Shaping an antibody interface on Sm protein F

The surface our antibody covers is built mostly from beta strands, with hydrophobic and aromatic side chains lying beside several glutamates. It belongs to a fungal Sm protein F, and the binder is an Fv with a heavy chain, HC, and a light chain, LC. Every structure and outcome here is computed, and none has been tested by experiment.

The target sequence is: MSSFQPINPKPFLKTLIGKQVIVRLKWNKTEYKGTLISIDNYMNLQLDKTSEVIYEDGEKKEEVIGEIFIRCNNVLFIREDKEVQNGSDSGEADVKMEDGN

The starting antibody is: VH: DVQLQQSGAELVRPGASVKLSCKASGYTYTGYAVHWVKQTPVHGLEWIGAITVDTDTQAYSQKFKGKATKTADKSSSTAYMELRSLTSEDSAVYYCTIAKRLISPLEYWGQGTLVTVSS VL: DIVMTQSPKSMSMSVGERVTLSCKASENVGNKLSWYQQKPEQSPKLLIYGASNRFTGVPDRFTGSGSATDFTLTLSSVQAEDLADYYCGQNANGVITFGAGTKLELK

Backbone model:
Amino acid sequence: MSSFQPINPKPFLKTLIGKQVIVRLKWNKTEYKGTLISIDNYMNLQLDKTSEVIYEDGEKKEEVIGEIFIRCNNVLFIREDKEVQNGSDSGEADVKMEDGN
Amino acid sequence: DVQLQQSGAELVRPGASVKLSCKASGYTYTGYAVHWVKQTPVHGLEWIGAITVDTDTQAYSQKFKGKATKTADKSSSTAYMELRSLTSEDSAVYYCTIAKRLISPLEYWGQGTLVTVSS
Amino acid sequence: DIVMTQSPKSMSMSVGERVTLSCKASENVGNKLSWYQQKPEQSPKLLIYGASNRFTGVPDRFTGSGSATDFTLTLSSVQAEDLADYYCGQNANGVITFGAGTKLELK
Repeated sequence: MSSFQPINPKPFLKTLIGKQVIVRLKWNKTEYKGTLISIDNYMNLQLDKTSEVIYEDGEKKEEVIGEIFIRCNNVLFIREDKEVQNGSDSGEADVKMEDGN
Repeated sequence: DVQLQQSGAELVRPGASVKLSCKASGYTYTGYAVHWVKQTPVHGLEWIGAITVDTDTQAYSQKFKGKATKTADKSSSTAYMELRSLTSEDSAVYYCTIAKRLISPLEYWGQGTLVTVSS
Repeated sequence: DIVMTQSPKSMSMSVGERVTLSCKASENVGNKLSWYQQKPEQSPKLLIYGASNRFTGVPDRFTGSGSATDFTLTLSSVQAEDLADYYCGQNANGVITFGAGTKLELK
């Protein structure tokens, strides 16, 4: 008899604390790139030294916005922002955030 | 025509809290942010922080992080700011403003709300 | 925080004169500099963003220039309705900060 165990993303999120991350929102393709400072019990995110990346008329724009708070229910995914990898592929480790409720 | 309607003047005692409101209409940019700015004769204009109405993403001034709590109600296009543990230093005019992003030029301004904390 | 220093503190002008207001940032803010006008008993209004771009409805006599740390607002021909306080504000490094303002008065 097999059983299915859902993957809990919270332990992975904790490994990202202190690292550069990219957070993608669900609805407007906005991304936030910054240092993950903390997560709370609801997996809400606190970032610092953050840039906001948006698309206007098909053009990417990136603006420095500092310290922000992001609600988890608006996050599509979070991943480590890898600047330089020694011999690495582009293998992404995206963590899809759960929808609210 | 963009309009920001702020709640009326407040006269409050030290130690109390006050919740200010700001209702936006006519702004067509999706994902806009409401900003809050304090004005006093002594310190001039001071940015408090911002909140996106759609996603509740927030930016902060460290000076006000423990003083001001921001919320938004997307369905009513209304942003709120609660100031707590009021002192005479909190007496000011408080503006809400609307901008495209969390840290961007402050495009349209409300009429201001005078908060007076009696000593 | 980035300190914005405005000069002069105040200025008395006659209608029709050319006026130049200075704003200096303590750090490089690129072009992330805005100018705001506040008339007596009114809220601030955006005049210039991105150092040199006029906001909607702003008359052509207002010109912003500069970059990095040194910025100017120029009124080519001052009008009576331009009597106000003028503030610069930067939005470069995650915090918005304002200068102390320049008061423009009519002689």

Numbering runs sequentially along each chain, and residues without an HC or LC label belong to the target. We compare each variant with the reference, meaning the best design so far.

We begin in CDR-H2 with HC T57V+Q58W, which is predicted to be beneficial. HC T57 touches only target Y32, whereas valine also reaches I68 and I70. The tryptophan keeps the glutamine's backbone hydrogen bond with F69 and adds packing against N44, F69 and R71. Elsewhere, HC R101 switches its salt bridge from E56 to E52. Better burial of nonpolar surface probably explains the gain, though we cannot divide the credit. Both mutations enter the reference.

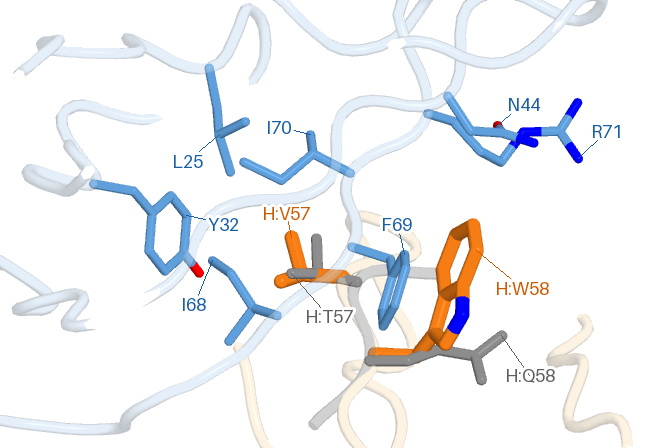
HC T57V+Q58W is shown with target Y32, N44, I68, F69, I70 and R71, with old side chains gray, new ones orange and target residues blue. In every panel, a dashed line is a polar contact in that particular model; the description keeps to bonds found in a majority of the models.

With HC R101M, in CDR-H3, the modelled interface deteriorates. Methionine still lies against I54 and E63, but gives up arginine's salt bridge to E52 and its hydrogen bond to that residue's backbone. HC Y29 also loses its hydrogen bond to E56. Packing alone seems a poor substitute for charge on this acidic patch.

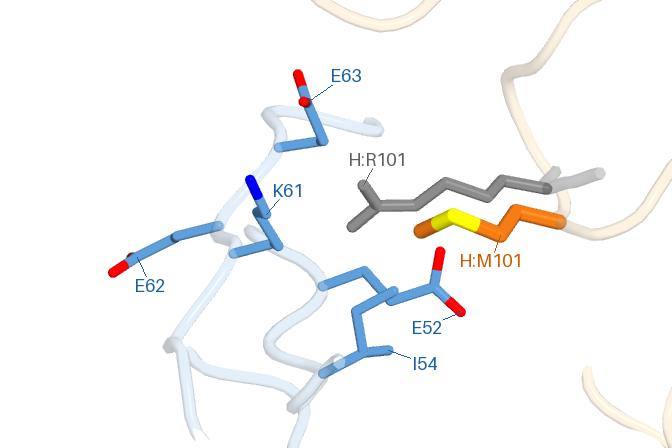
HC R101M is shown with target E52, I54 and E63.

HC Y29L+R101K is expected to hurt. In CDR-H1, leucine loses the tyrosine's hold on E56 and finds no lasting partner. Lysine stays positive, but pairs with E63 and leaves E52 and I54. Either loss could be responsible.

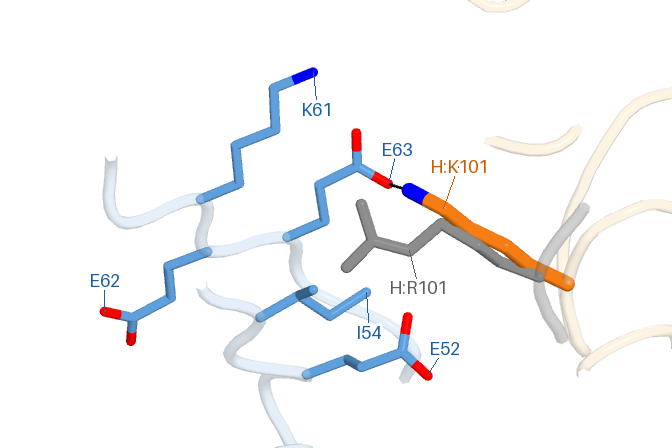
HC R101K appears beside target E52, I54 and E63.

Next comes HC V57R + LC G94K, which is predicted to be severely damaging. The antibody cannot be placed on the target with confidence, so we have no new contacts to read. One plausible cause is that a long, charged arginine does not suit valine's place among Y32, I68 and I70, but the lysine may contribute.

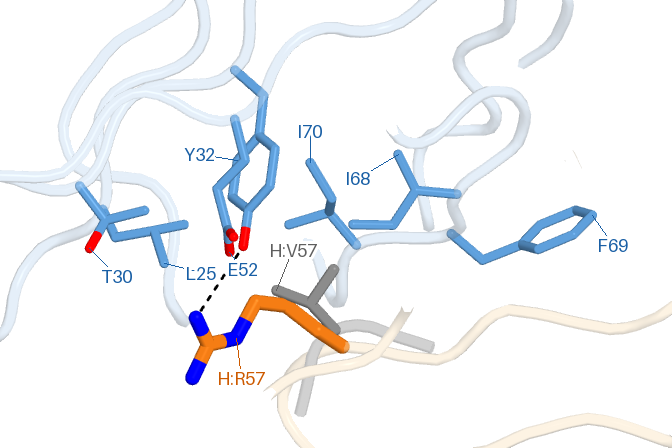
HC V57R is drawn with target Y32, I68 and I70.

HC A59T + LC G94Q is predicted to be neutral. The original alanine and glycine only graze the target. Threonine now hydrogen-bonds to the E67 backbone and rests on I68, while glutamine, in CDR-L3, lies against I65 and G66. These added contacts bring no clear gain, for reasons they do not reveal, and the reference stands.

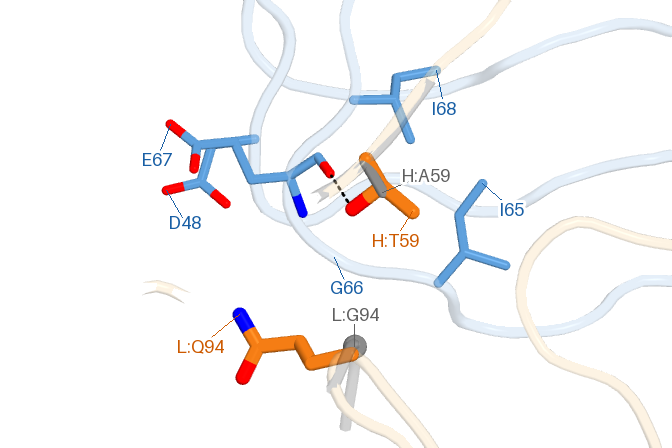
HC A59T + LC G94Q is shown along target I65, G66, E67 and I68.

The single mutation HC G31D is computed to be favorable and joins the reference. The glycine, in CDR-H1, has no stable target contact, and aspartate merely brushes N28, while HC R101 stops packing against E63. The contacts do not explain this gain.

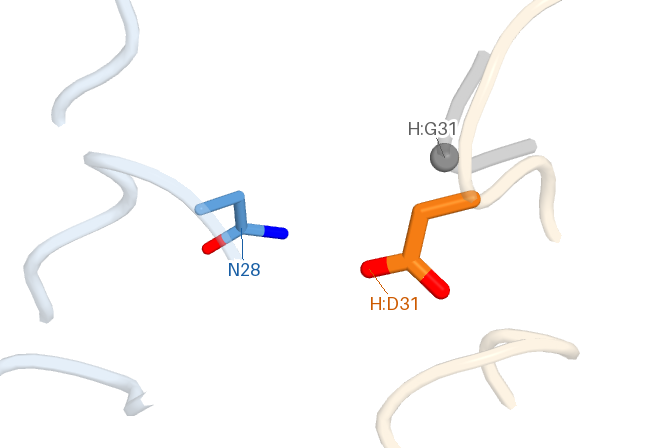
HC G31D appears with target N28.

For HC V57A+W58G, the modelled interface deteriorates sharply, and no reliable binding arrangement emerges. The mutations strip away the side chains covering Y32, N44 and the strand from I68 to R71, which suggests that this patch anchors the antibody. Glycine may also loosen the loop.

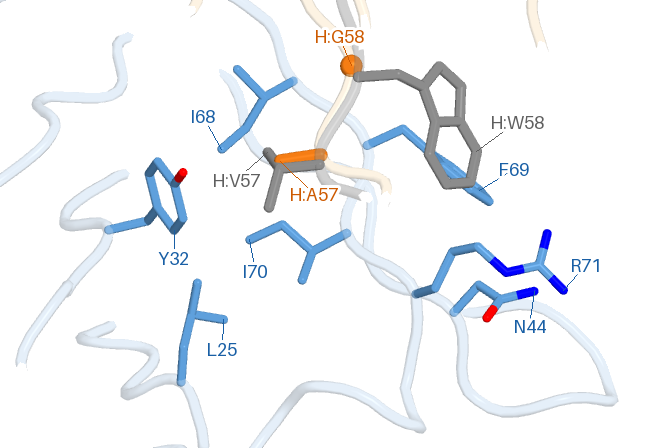
HC V57A+W58G is drawn with target Y32, N44, I68, F69, I70 and R71.

HC D31L+R101F is predicted to be strongly deleterious. Leucine settles against N28 and I54, phenylalanine touches E52, I54, K61 and E63, and neighboring CDR-H3 residues gain contacts too. Yet the salt bridge to E52 disappears, as does the hold of HC Y29 on E56. The extra contacts apparently cannot repay those polar losses.

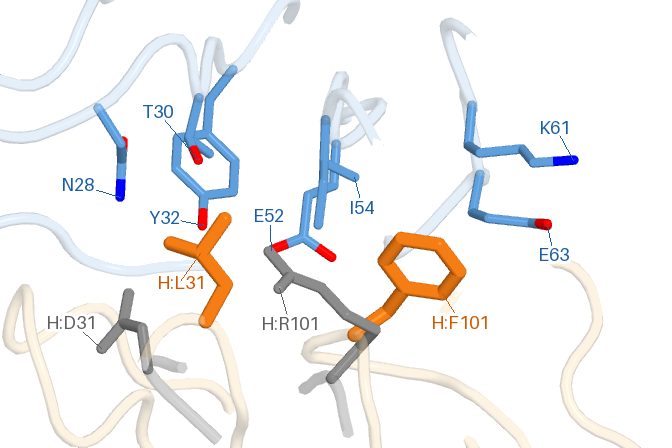
HC D31L+R101F is shown with target N28, E52, I54, K61 and E63.

Now consider HC I103V + LC G94V, which is expected to help. HC V103 keeps the isoleucine's contact with I65 and adds E63. Where glycine only skims the strand, LC V94 packs against I65 and makes a backbone-to-backbone hydrogen bond with it. HC K65 loses its salt bridge to E67, but the closer fit around target I65 seems to outweigh that. We carry both mutations forward.

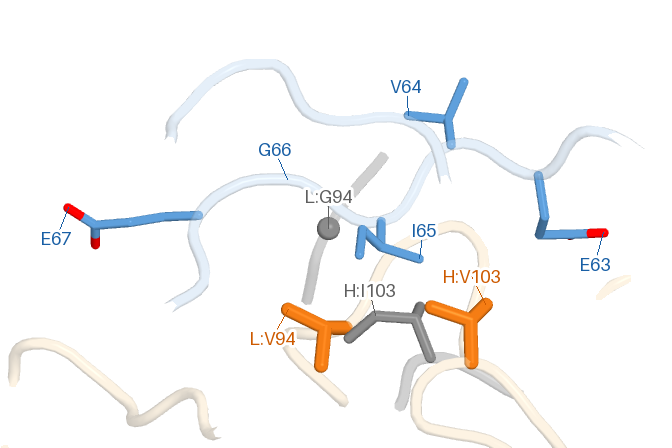
HC I103V + LC G94V appears along target E63 through E67.

HC W58A is computed to be highly unfavorable. The backbone hydrogen bond with F69 survives, but the packing against N44, F69 and R71 is gone. HC V103 also leaves E63, while HC K65 regains E67. Because this mutation comes alone, it is good evidence that the tryptophan side chain itself matters in the model.

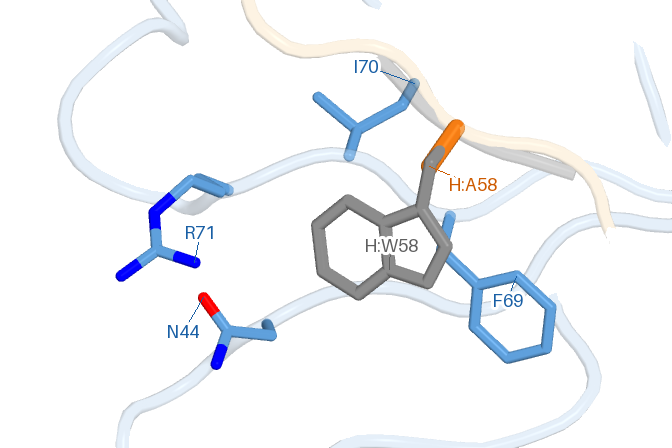
HC W58A is drawn with target N44, F69, I70 and R71.

On the light chain, LC V94F is predicted to be damaging. Phenylalanine keeps only a glancing contact with I65 and loses valine's backbone hydrogen bond. The ring is probably too bulky to let the two backbones meet.

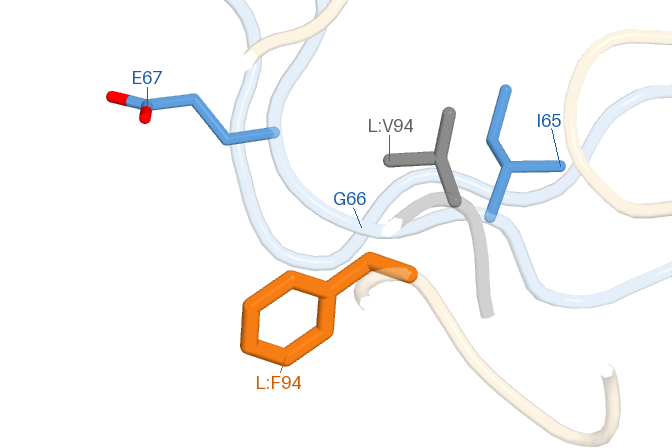
LC V94F is shown beside target I65, G66 and E67.

HC A59V is expected to hurt badly. Alanine lightly touches E67 and I68, valine brushes only E67, and HC V103 loses E63. Such small changes do not explain so large an effect. Crowding alone is also doubtful, since the similarly sized threonine is tolerated in the earlier prediction, albeit in a different background.

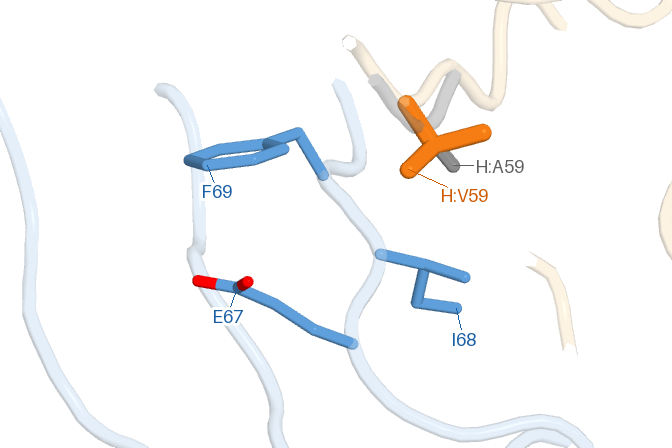
HC A59V appears with target E67, I68 and F69.

The conservative pair HC V57L+W58F is computed to be unfavorable. Phenylalanine retains the tryptophan's partners and backbone hydrogen bond, whereas leucine keeps Y32 but trades I68 and I70 for L25. That points toward a poorer fit for leucine, although the smaller aromatic ring may cost something too.

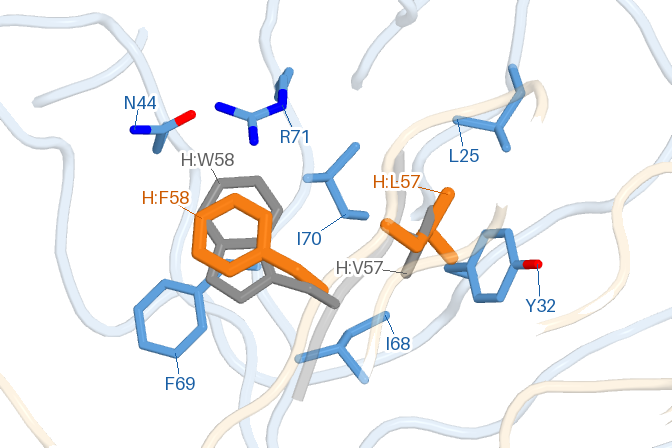
HC V57L+W58F is drawn with target L25, Y32, N44, I68, F69, I70 and R71.

With HC D56T+R101H, the modelled interface deteriorates. Where aspartate leans on R71, threonine bonds to its backbone, hydrogen-bonds to N74 and touches L25, but neighboring HC T55 loses both N74 and L25. Histidine keeps I54 and hydrogen-bonds to E56, without the salt bridge to E52. Every replacement of HC R101 lacks that bridge, making its loss a likely contributor.

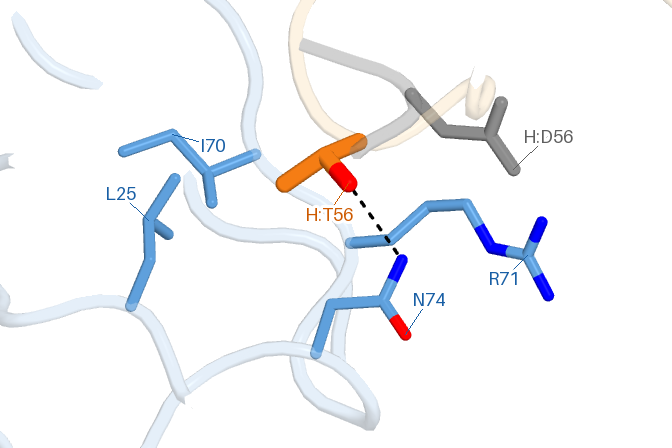
HC D56T is shown with target L25, I70, R71 and N74.

HC D31R+V57P is predicted to be severely deleterious. Arginine exchanges a faint contact with N28 for a hydrogen bond to target T30. Proline keeps Y32 and I68 but loses I70, and its neighbors rearrange: HC D56 gains contacts while HC T55 releases L25 and N74. Proline may distort the CDR-H2 backbone, though we cannot separate its effect from the arginine's.

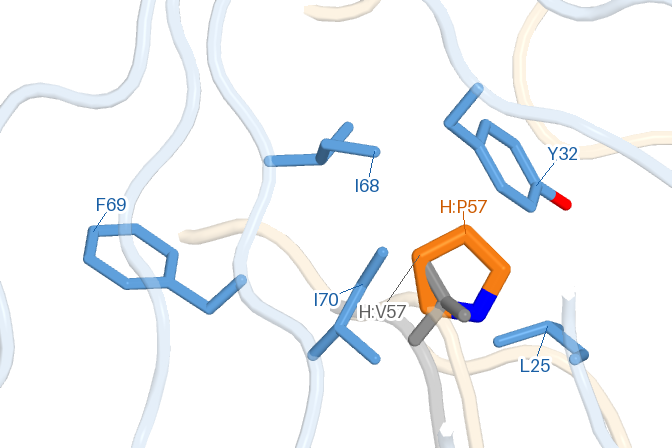
HC V57P appears with target L25, Y32, I68 and I70.

The best design overall therefore carries HC G31D+T57V+Q58W+I103V + LC G94V. Its interface is modelled with confidence and is predicted to be far better than the starting one.

Its sequence is: VH: DVQLQQSGAELVRPGASVKLSCKASGYTYTDYAVHWVKQTPVHGLEWIGAITVDTDVWAYSQKFKGKATKTADKSSSTAYMELRSLTSEDSAVYYCTIAKRLVSPLEYWGQGTLVTVSS VL: DIVMTQSPKSMSMSVGERVTLSCKASENVGNKLSWYQQKPEQSPKLLIYGASNRFTGVPDRFTGSGSATDFTLTLSSVQAEDLADYYCGQNANVVITFGAGTKLELK

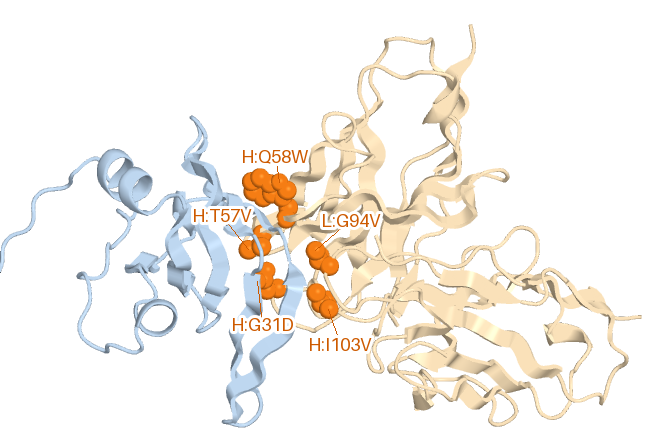
The whole final complex is shown with the target pale blue, the binder pale orange and side chains that differ from the start as orange spheres.

So what does this target want from a binder? Along the strand from I68 to R71, the predictions favor a compact, branched hydrophobic residue, HC V57, next to a large aromatic one, HC W58, whose backbone pairs with F69. At I65 they favor modest nonpolar side chains, HC V103 and LC V94, with another backbone hydrogen bond from the light chain. On the acidic patch they favor HC R101 reaching E52, while LC K32 pairs with E63 in the final model. They also prefer HC D31 to glycine, for no evident reason.

The predictions discourage trimming HC W58 to alanine, replacing HC R101, enlarging HC A59 to valine or putting phenylalanine in place of LC V94. Variants with arginine, alanine, leucine or proline in place of HC V57 also fare worse, though each carries a second mutation. Across these models, side-chain fit and well-placed polar partners appear to matter more than simply touching more of the target.